Fitting a nanobody to a HicB family antitoxin

The surface this nanobody covers on its target, a HicB family antitoxin from a type II toxin-antitoxin system, combines a helical face with a neighbouring strand and loops. It offers hydrophobic side chains, charged groups and exposed backbone. All structures and binding outcomes here are computed, not measured.

Target sequence: MVDQYSIRIHIEEVENGQYLATSDEIPGLIAQGRTIEEAMEIAHDVARRLLESYKEHGDPLPDGLRRAKPGIDLDIAVTA

Starting nanobody: QVQLVESGGGSVQAGGSLRLSCAASGSSFIILKIGWYRQAPGKQRELVAAIILGAPPRYADFVKGRFTISRDNAKNTVYLQMNSLKPEDTAVYYCKALILDLGRHYGPGEYWGQGTQVTVSS

Predicted complex (target, then binder):
Amino acid sequence: MVDQYSIRIHIEEVENGQYLATSDEIPGLIAQGRTIEEAMEIAHDVARRLLESYKEHGDPLPDGLRRAKPGIDLDIAVTA
Amino acid sequence: QVQLVESGGGSVQAGGSLRLSCAASGSSFIILKIGWYRQAPGKQRELVAAIILGAPPRYADFVKGRFTISRDNAKNTVYLQMNSLKPEDTAVYYCKALILDLGRHYGPGEYWGQGTQVTVSS
Repeated sequence: MVDQYSIRIHIEEVENGQYLATSDEIPGLIAQGRTIEEAMEIAHDVARRLLESYKEHGDPLPDGLRRAKPGIDLDIAVTA
Repeated sequence: QVQLVESGGGSVQAGGSLRLSCAASGSSFIILKIGWYRQAPGKQRELVAAIILGAPPRYADFVKGRFTISRDNAKNTVYLQMNSLKPEDTAVYYCKALILDLGRHYGPGEYWGQGTQVTVSS
């Protein structure tokens, strides 16, 4: 059985046109990419690796983590 | 390319101290997690201590109180201060880090040092 969590991330443009991703819900989640999409992908990988590390060390998961719900409503940005 | 180099190993008598260092070098990277593992002959590699960015240090039960992990951000170096050493602590000690290389266009990677021998004699 696989536990799945929802994690809120914040992405903002930083110098040189890169995008920085952070999260208040996972201490140490930092990722950077050339586009918003790349930053999201890297942030997801970082989050997974950090959560795996908590489990490996026997540490409790960060407070405030939410289990993923059976259904999700999302807003997506579309360029036209 | 990011590289990890350990130093500080050696031989010491029981009750003595050693300080291990692990220096990370390269351009534009973030250390997300870094720590120490050890492997004695005939045993599996085991966690000794680790620091996850933004979290307090974590220690294996067998070394709590005797070892202290710390980080010098200016030097991109992590240390393991090992006090009250016992013959059971004899092993090769490895530095391991989860590193996000900002010059790459994909997620973080795991890096290992080459290991440093610690020998504690009675």

Numbering runs sequentially along each chain, without an antibody scheme. Mutations are always in the binder, and each variant is compared with the reference, the best design so far.

At the outset, the binder's CDR1 loop meets target I30, V46 and S53, while CDR2 reaches target G28, Y54, H57 and D59. CDR3 lies across target I42, D45 and R49, and framework residues Y37 and L47 touch target E56 and H57, respectively.

Is binding better after L32->N + L100->V + R104->E? Yes, far better in the prediction, and this variant becomes the reference. In CDR1, L32 only leans on target V46, whereas asparagine keeps that contact and hydrogen-bonds to the backbone of target G28 and I30. In CDR3, V100 keeps target I42 but gives up A31, position 104 stays clear of the target, and Y106 gains a hydrogen bond to target Q18. The backbone bonds are a plausible source of the gain, though no mutation is tested alone.

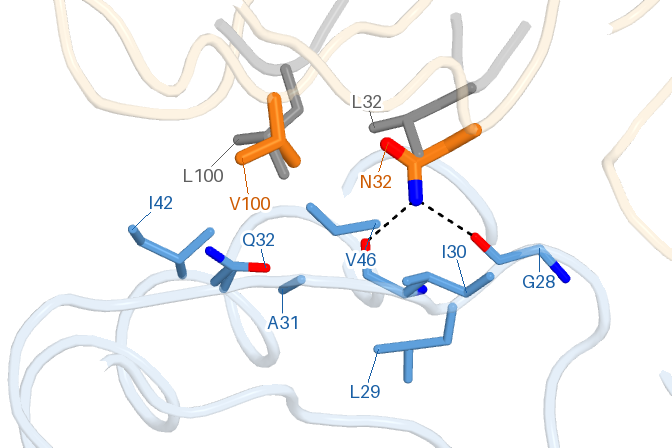
L32->N and L100->V near target G28, I30, I42 and V46, with old side chains gray, new ones orange and target residues blue. Throughout, dashed lines are the polar contacts of just the one model drawn; the text follows the consensus of the predictions, so the two can differ.

Good or bad for binding: I52->F + L102->G? Very bad, by prediction, with no reliable binding arrangement emerging. In the reference, CDR2's I52 nestles against target P27, L50 and Y54, and CDR3's L102 touches target Q32. A phenyl ring may crowd the first site, while glycine removes the side chain from the second.

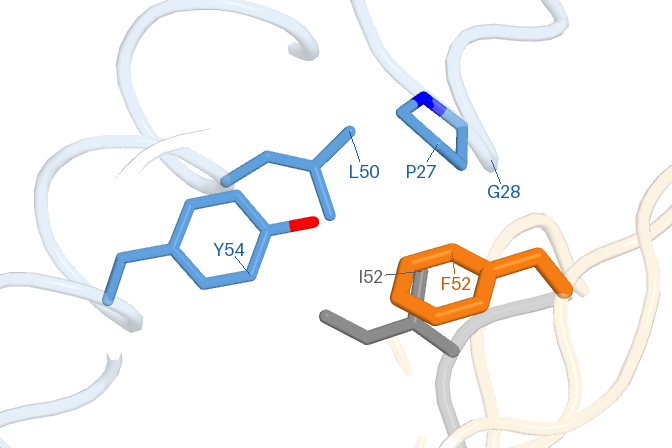
I52->F beside target P27, L50 and Y54.

Does K33->Y + V100->L + Y106->P affect binding? It seems to: predicted binding weakens sharply, and the binder's placement becomes uncertain. The mutations replace K33's hydrogen bond to target S53, enlarge the residue against target I42, and remove a tyrosine that spreads over target Q18, Q32 to R34, E38 and I42. The blame cannot be divided among them.

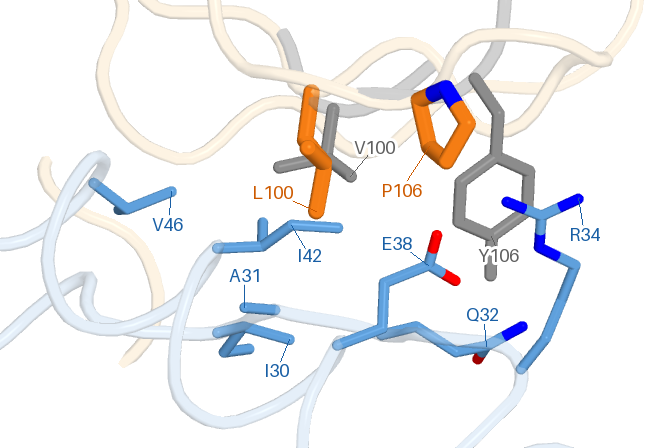
Y106->P and V100->L near target Q32, R34, E38 and I42.

If N32->T + E110->I were built, would it beat the reference? Probably not; it is expected to fall far short, and the model cannot settle on a complex. CDR3's E110 only grazes target R49, so suspicion falls on position 32, where the shorter threonine may miss the target backbone that asparagine reaches.

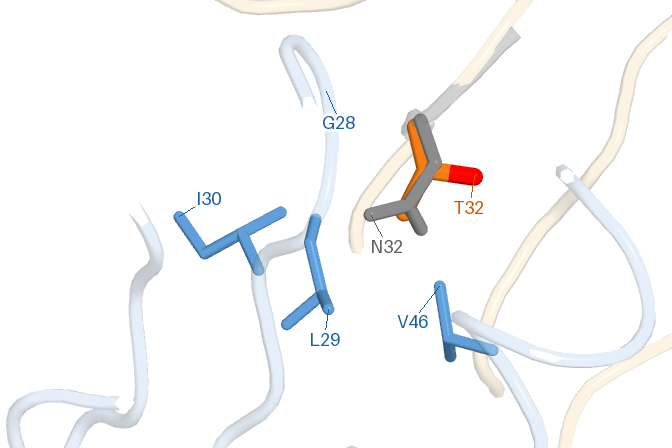
N32->T beside target G28, I30 and V46.

Is binding better after K33->Y + R58->N + L102->H? No, it is predicted to be much worse, without a dependable pose. CDR2's R58 lies against target H57 and forms a salt bridge with D59, which short, neutral asparagine cannot reproduce. A bulky ring by target S53 or a more polar residue by target Q32 could also contribute.

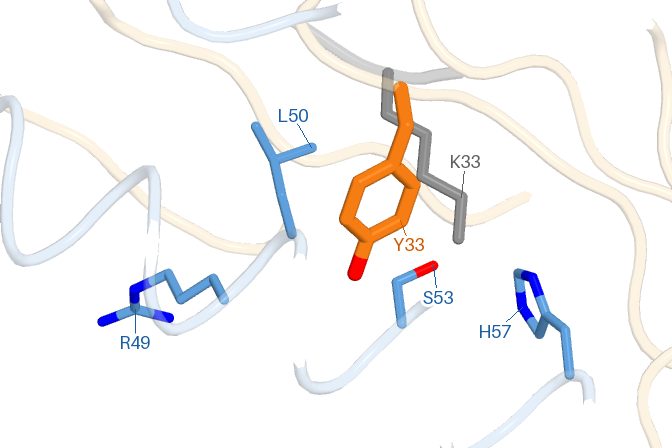
K33->Y near target R49, L50, S53 and H57.

Good or bad for binding: K33->E + A50->S? Good, the prediction says, and both mutations enter the reference. E33 keeps the lysine's hydrogen bond to target S53 despite the reversed charge. In CDR2, A50 makes no lasting contact, but serine's hydroxyl bonds to target H57. Binder R58 also gains a bond to target S53, so a richer polar network may explain the improvement.

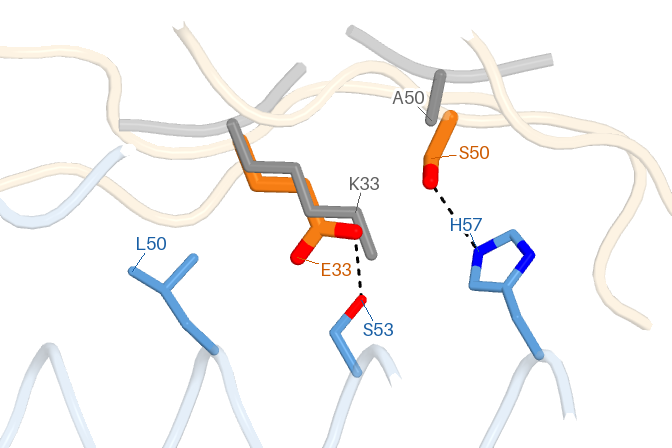
K33->E and A50->S beside target S53 and H57.

Does N32->L + R58->K + E110->D change binding? Apparently: computed binding drops steeply, leaving no trustworthy pose. Leucine's side chain cannot hydrogen-bond to the backbone of target G28 and I30. Lysine keeps the positive charge near target D59 but lacks arginine's broad, flat tip, and aspartate shortens an already marginal reach toward target R49.

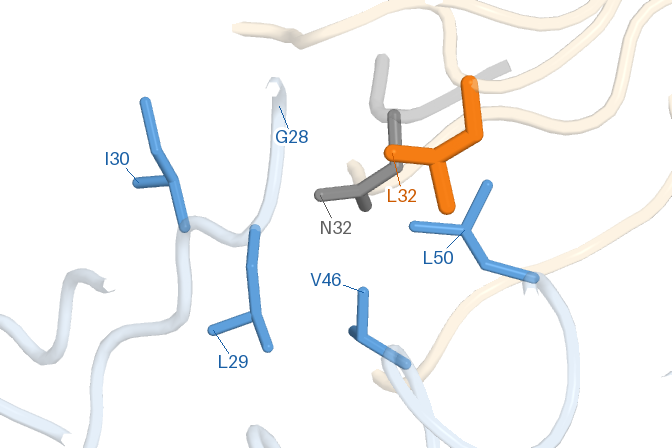
N32->L near target G28, I30 and V46.

Would A55->D + R58->E, once built, outdo the reference? Probably not; it is predicted to trail badly, with no convincing fit. CDR2's A55 only brushes target P27, but R58 pairs with target D59. Glutamate there would turn attraction into repulsion, and the added aspartate brings more negative charge.

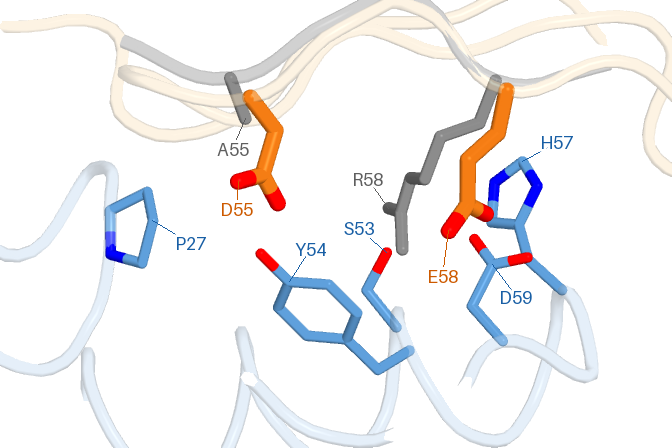
R58->E and A55->D laid onto the reference's pose, near target P27, H57 and D59.

Is binding better after A55->F + L102->F? No, modelled binding is worse. F55 presses against target P27 more fully than alanine does, and F102 keeps leucine's contact with target Q32. However, binder I52 loses target P27 and binder Y106 loses target Q32, which suggests that the rings displace useful neighbours.

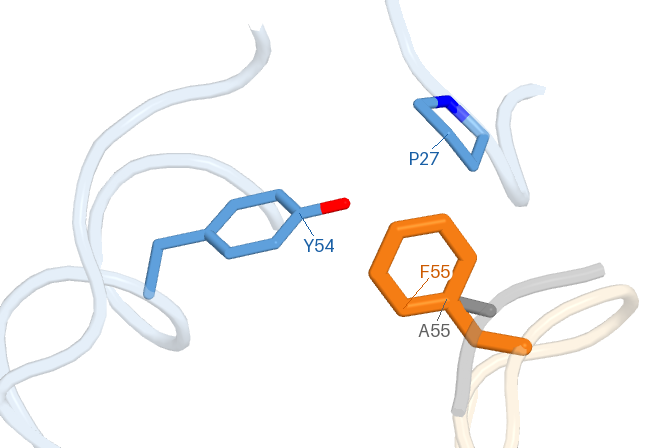
A55->F beside target P27 and Y54.

Good or bad for binding: I52->Y + G107->V? Very bad in the model, which finds no secure placement. Tyrosine may be too large for isoleucine's niche among target P27, L50 and Y54. CDR3's G107 just skims target I42, and valine could also restrict the loop's shape.

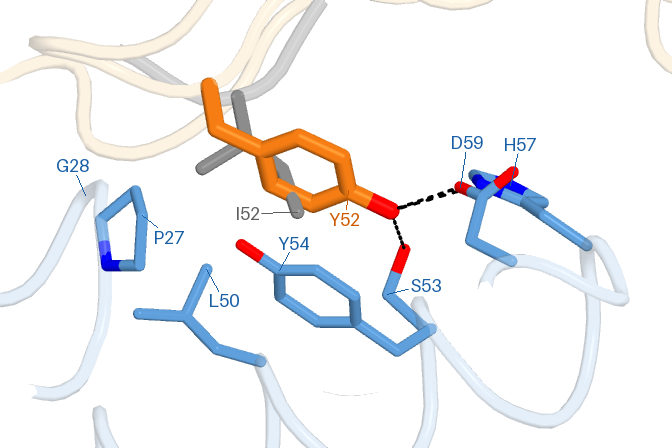
I52->Y among target P27, L50 and Y54.

Does I30->Q + V100->N + G107->W make a difference? It doesn't appear to: predicted binding is about level, and the reference stays. In CDR1, Q30 keeps touching target I30 and trades target A31 for a hydrogen bond to Q32. N100 swaps contact with target I42 for a bond to the target I30 backbone, while W107 covers target E41, I42 and D45. Binder L53 and Y106 shed contacts, perhaps cancelling the gains.

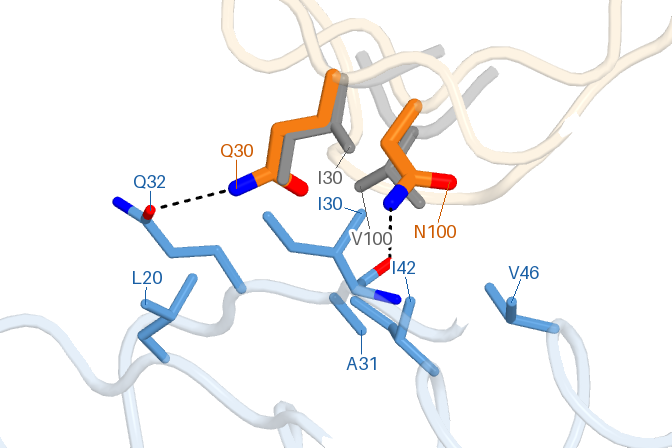
I30->Q and V100->N near target I30, Q32 and I42.

Assuming R58->P + V100->G were built, would it beat the reference? Probably not; the prediction puts it far behind and leaves its pose unresolved. Proline cannot supply arginine's bonds to target S53 and D59, and glycine leaves no side chain against target I42.

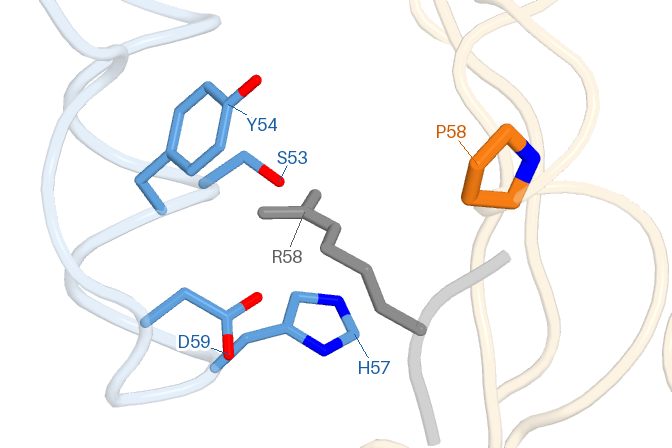
R58->P laid onto the reference's pose, near target S53, H57 and D59.

Is binding better after N32->G + A55->Q? No, it is computed to be far worse. Q55 settles against target P27, but G32 loses asparagine's backbone bonds and only skirts target G28 and L50. Binder L53's backbone bond to target G28 also disappears, hinting that N32 helps hold both loops against this stretch.

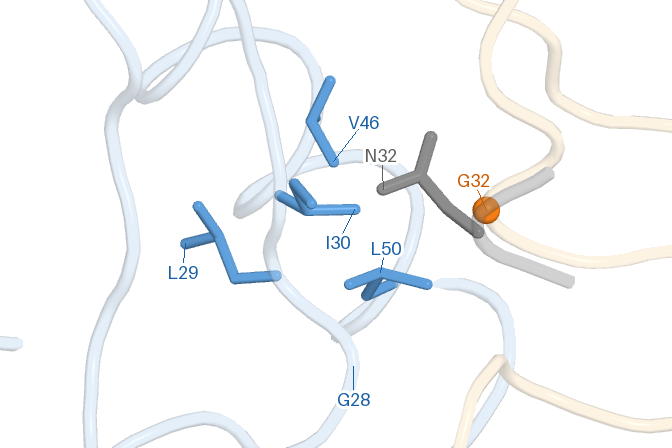
N32->G near target G28, I30 and L50.

Good or bad for binding: E33->N + S50->W? Bad, as modelled. N33 touches target L50 instead of bonding to S53. W50 lies on target H57 and bonds to D59, but serine's bond to H57 is gone, as are binder R58's bond to target S53 and binder I52's contact with target L50. The new contacts apparently fail to repay those losses.

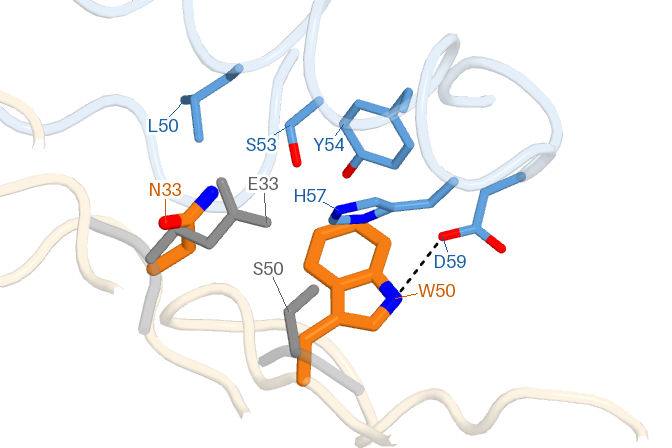
S50->W and E33->N near target L50, S53, H57 and D59.

Does L98->Y + Y106->M affect binding? It seems to: predicted binding weakens. In CDR3, Y98 keeps target R49 but exchanges L50 for V46. Methionine retains only target G33 and R34 from tyrosine's wide footprint and makes none of its hydrogen bonds. A new salt bridge between binder E33 and target R49 does not rescue the variant.

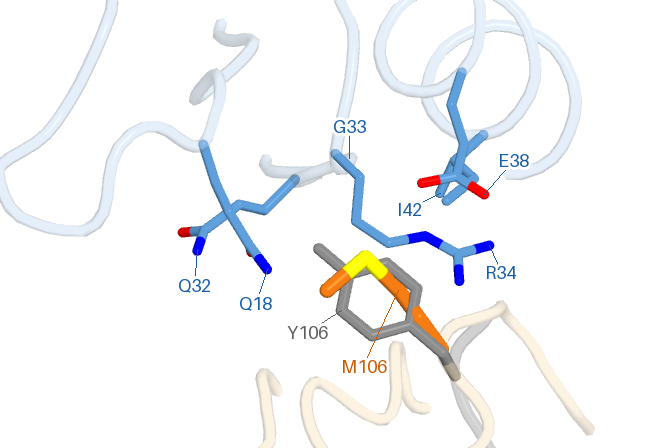
Y106->M near target Q18, Q32, G33 and R34.

Would a P108->A + E110->Y variant beat the reference? Most likely, yes: it is predicted to bind better and becomes the new reference. In CDR3, A108 keeps proline's contact with target D45 but releases I42. Y110 lies against target R49, which glutamate hardly reaches. Aromatic rings pair well with arginine, which may outweigh binder Y106's loss of target Q32 and I42, although the alanine could also contribute.

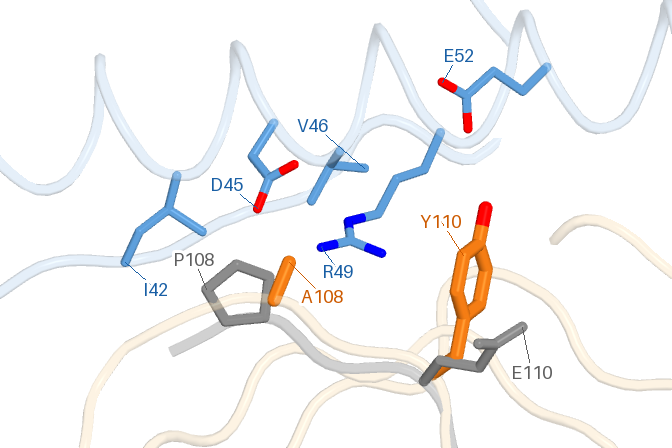
P108->A and E110->Y beside target I42, D45 and R49.

Is binding better after D101->R + Y106->P? No, it is essentially unchanged in the prediction, so neither mutation is kept. Position 101 in CDR3 stays off the target. P106 loses tyrosine's bond to target Q18 but touches target G33, R34 and E38, while the backbones of binder G103 and E104 bond to target Q18 and R34, respectively. The loop seems to compensate, so proline here is not always harmful.

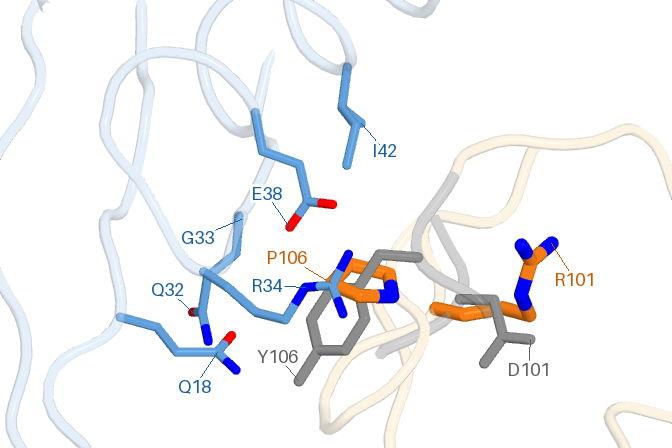
Y106->P and D101->R with target Q18, G33, R34 and E38.

Good or bad for binding: S28->N + P56->E? Neither, the model suggests, and the reference stands. These CDR1 and CDR2 positions make no persistent contact with the target before or after.

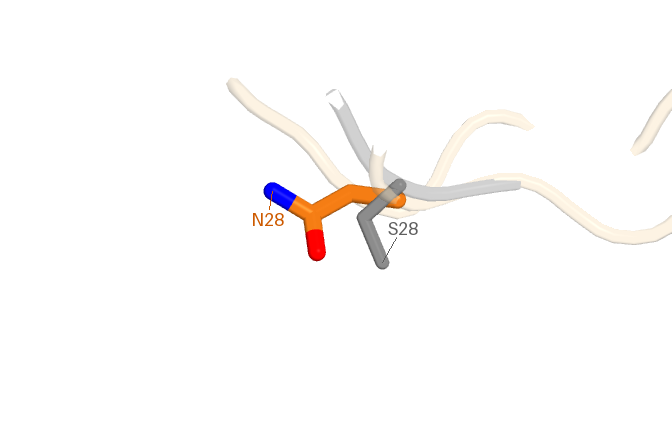
S28->N, with no target residue close enough to be drawn.

Does I52->S + L102->T alter binding? It seems to: predicted binding weakens greatly. T102 still touches target Q32, but S52 loses isoleucine's hold on target L50 and Y54 and only brushes P27 and G28. A small polar residue probably leaves this hydrophobic niche underfilled.

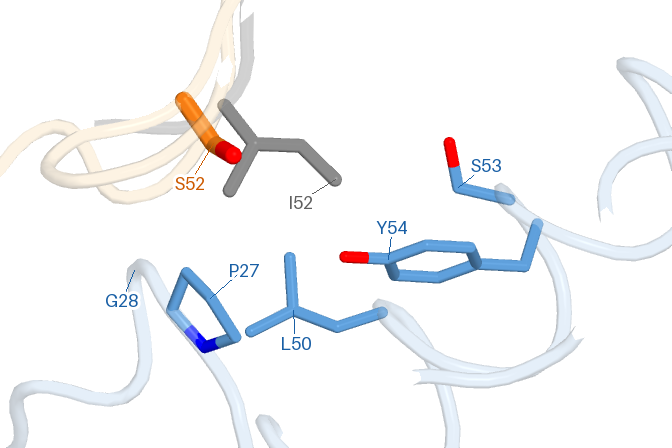
I52->S near target P27, G28, L50 and Y54.

The best design overall carries L32->N + K33->E + A50->S + L100->V + R104->E + P108->A + E110->Y. It is predicted to bind far better than the starting nanobody, with a confidently modelled interface.

Final sequence: QVQLVESGGGSVQAGGSLRLSCAASGSSFIINEIGWYRQAPGKQRELVASIILGAPPRYADFVKGRFTISRDNAKNTVYLQMNSLKPEDTAVYYCKALIVDLGEHYGAGYYWGQGTQVTVSS

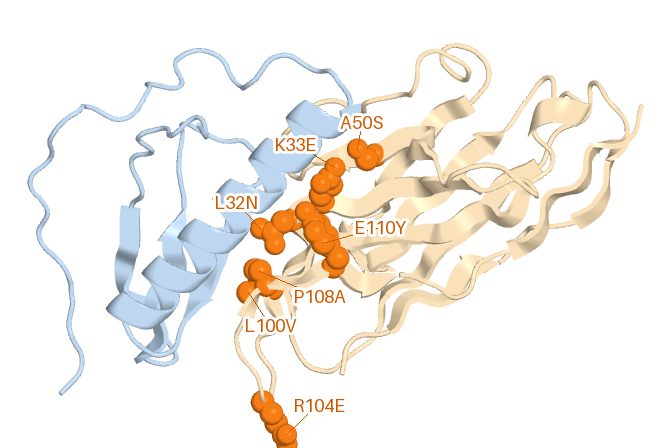
The final complex, with the target pale blue, the binder pale orange and side chains that differ from the start as orange spheres.

What does this target want? Because mutations always come in groups, individual preferences remain inferences. The predictions favor asparagine at binder position 32 to hydrogen-bond with the backbone of target G28 and I30, and a medium-sized hydrophobic residue, isoleucine, at 52 to fit among target P27, L50 and Y54. Around target S53, H57 and D59, they favor a polar network of binder E33, S50 and R58, flanked by framework Y37 and L47.

In CDR3, they favor L98 against target R49 and L50, compact V100 against target I42, A108 by target D45 and a tyrosine at 110 against target R49. Binder Y106 serves the surface around target Q18 and R34, although a loop that makes substitute bonds can do about as well. Binder positions 28, 56 and 101 appear tolerant. The predictions argue against replacing binder N32 or R58, putting an aromatic or a tiny residue at 52, and adding bulk at 50 or 55 at the expense of existing contacts.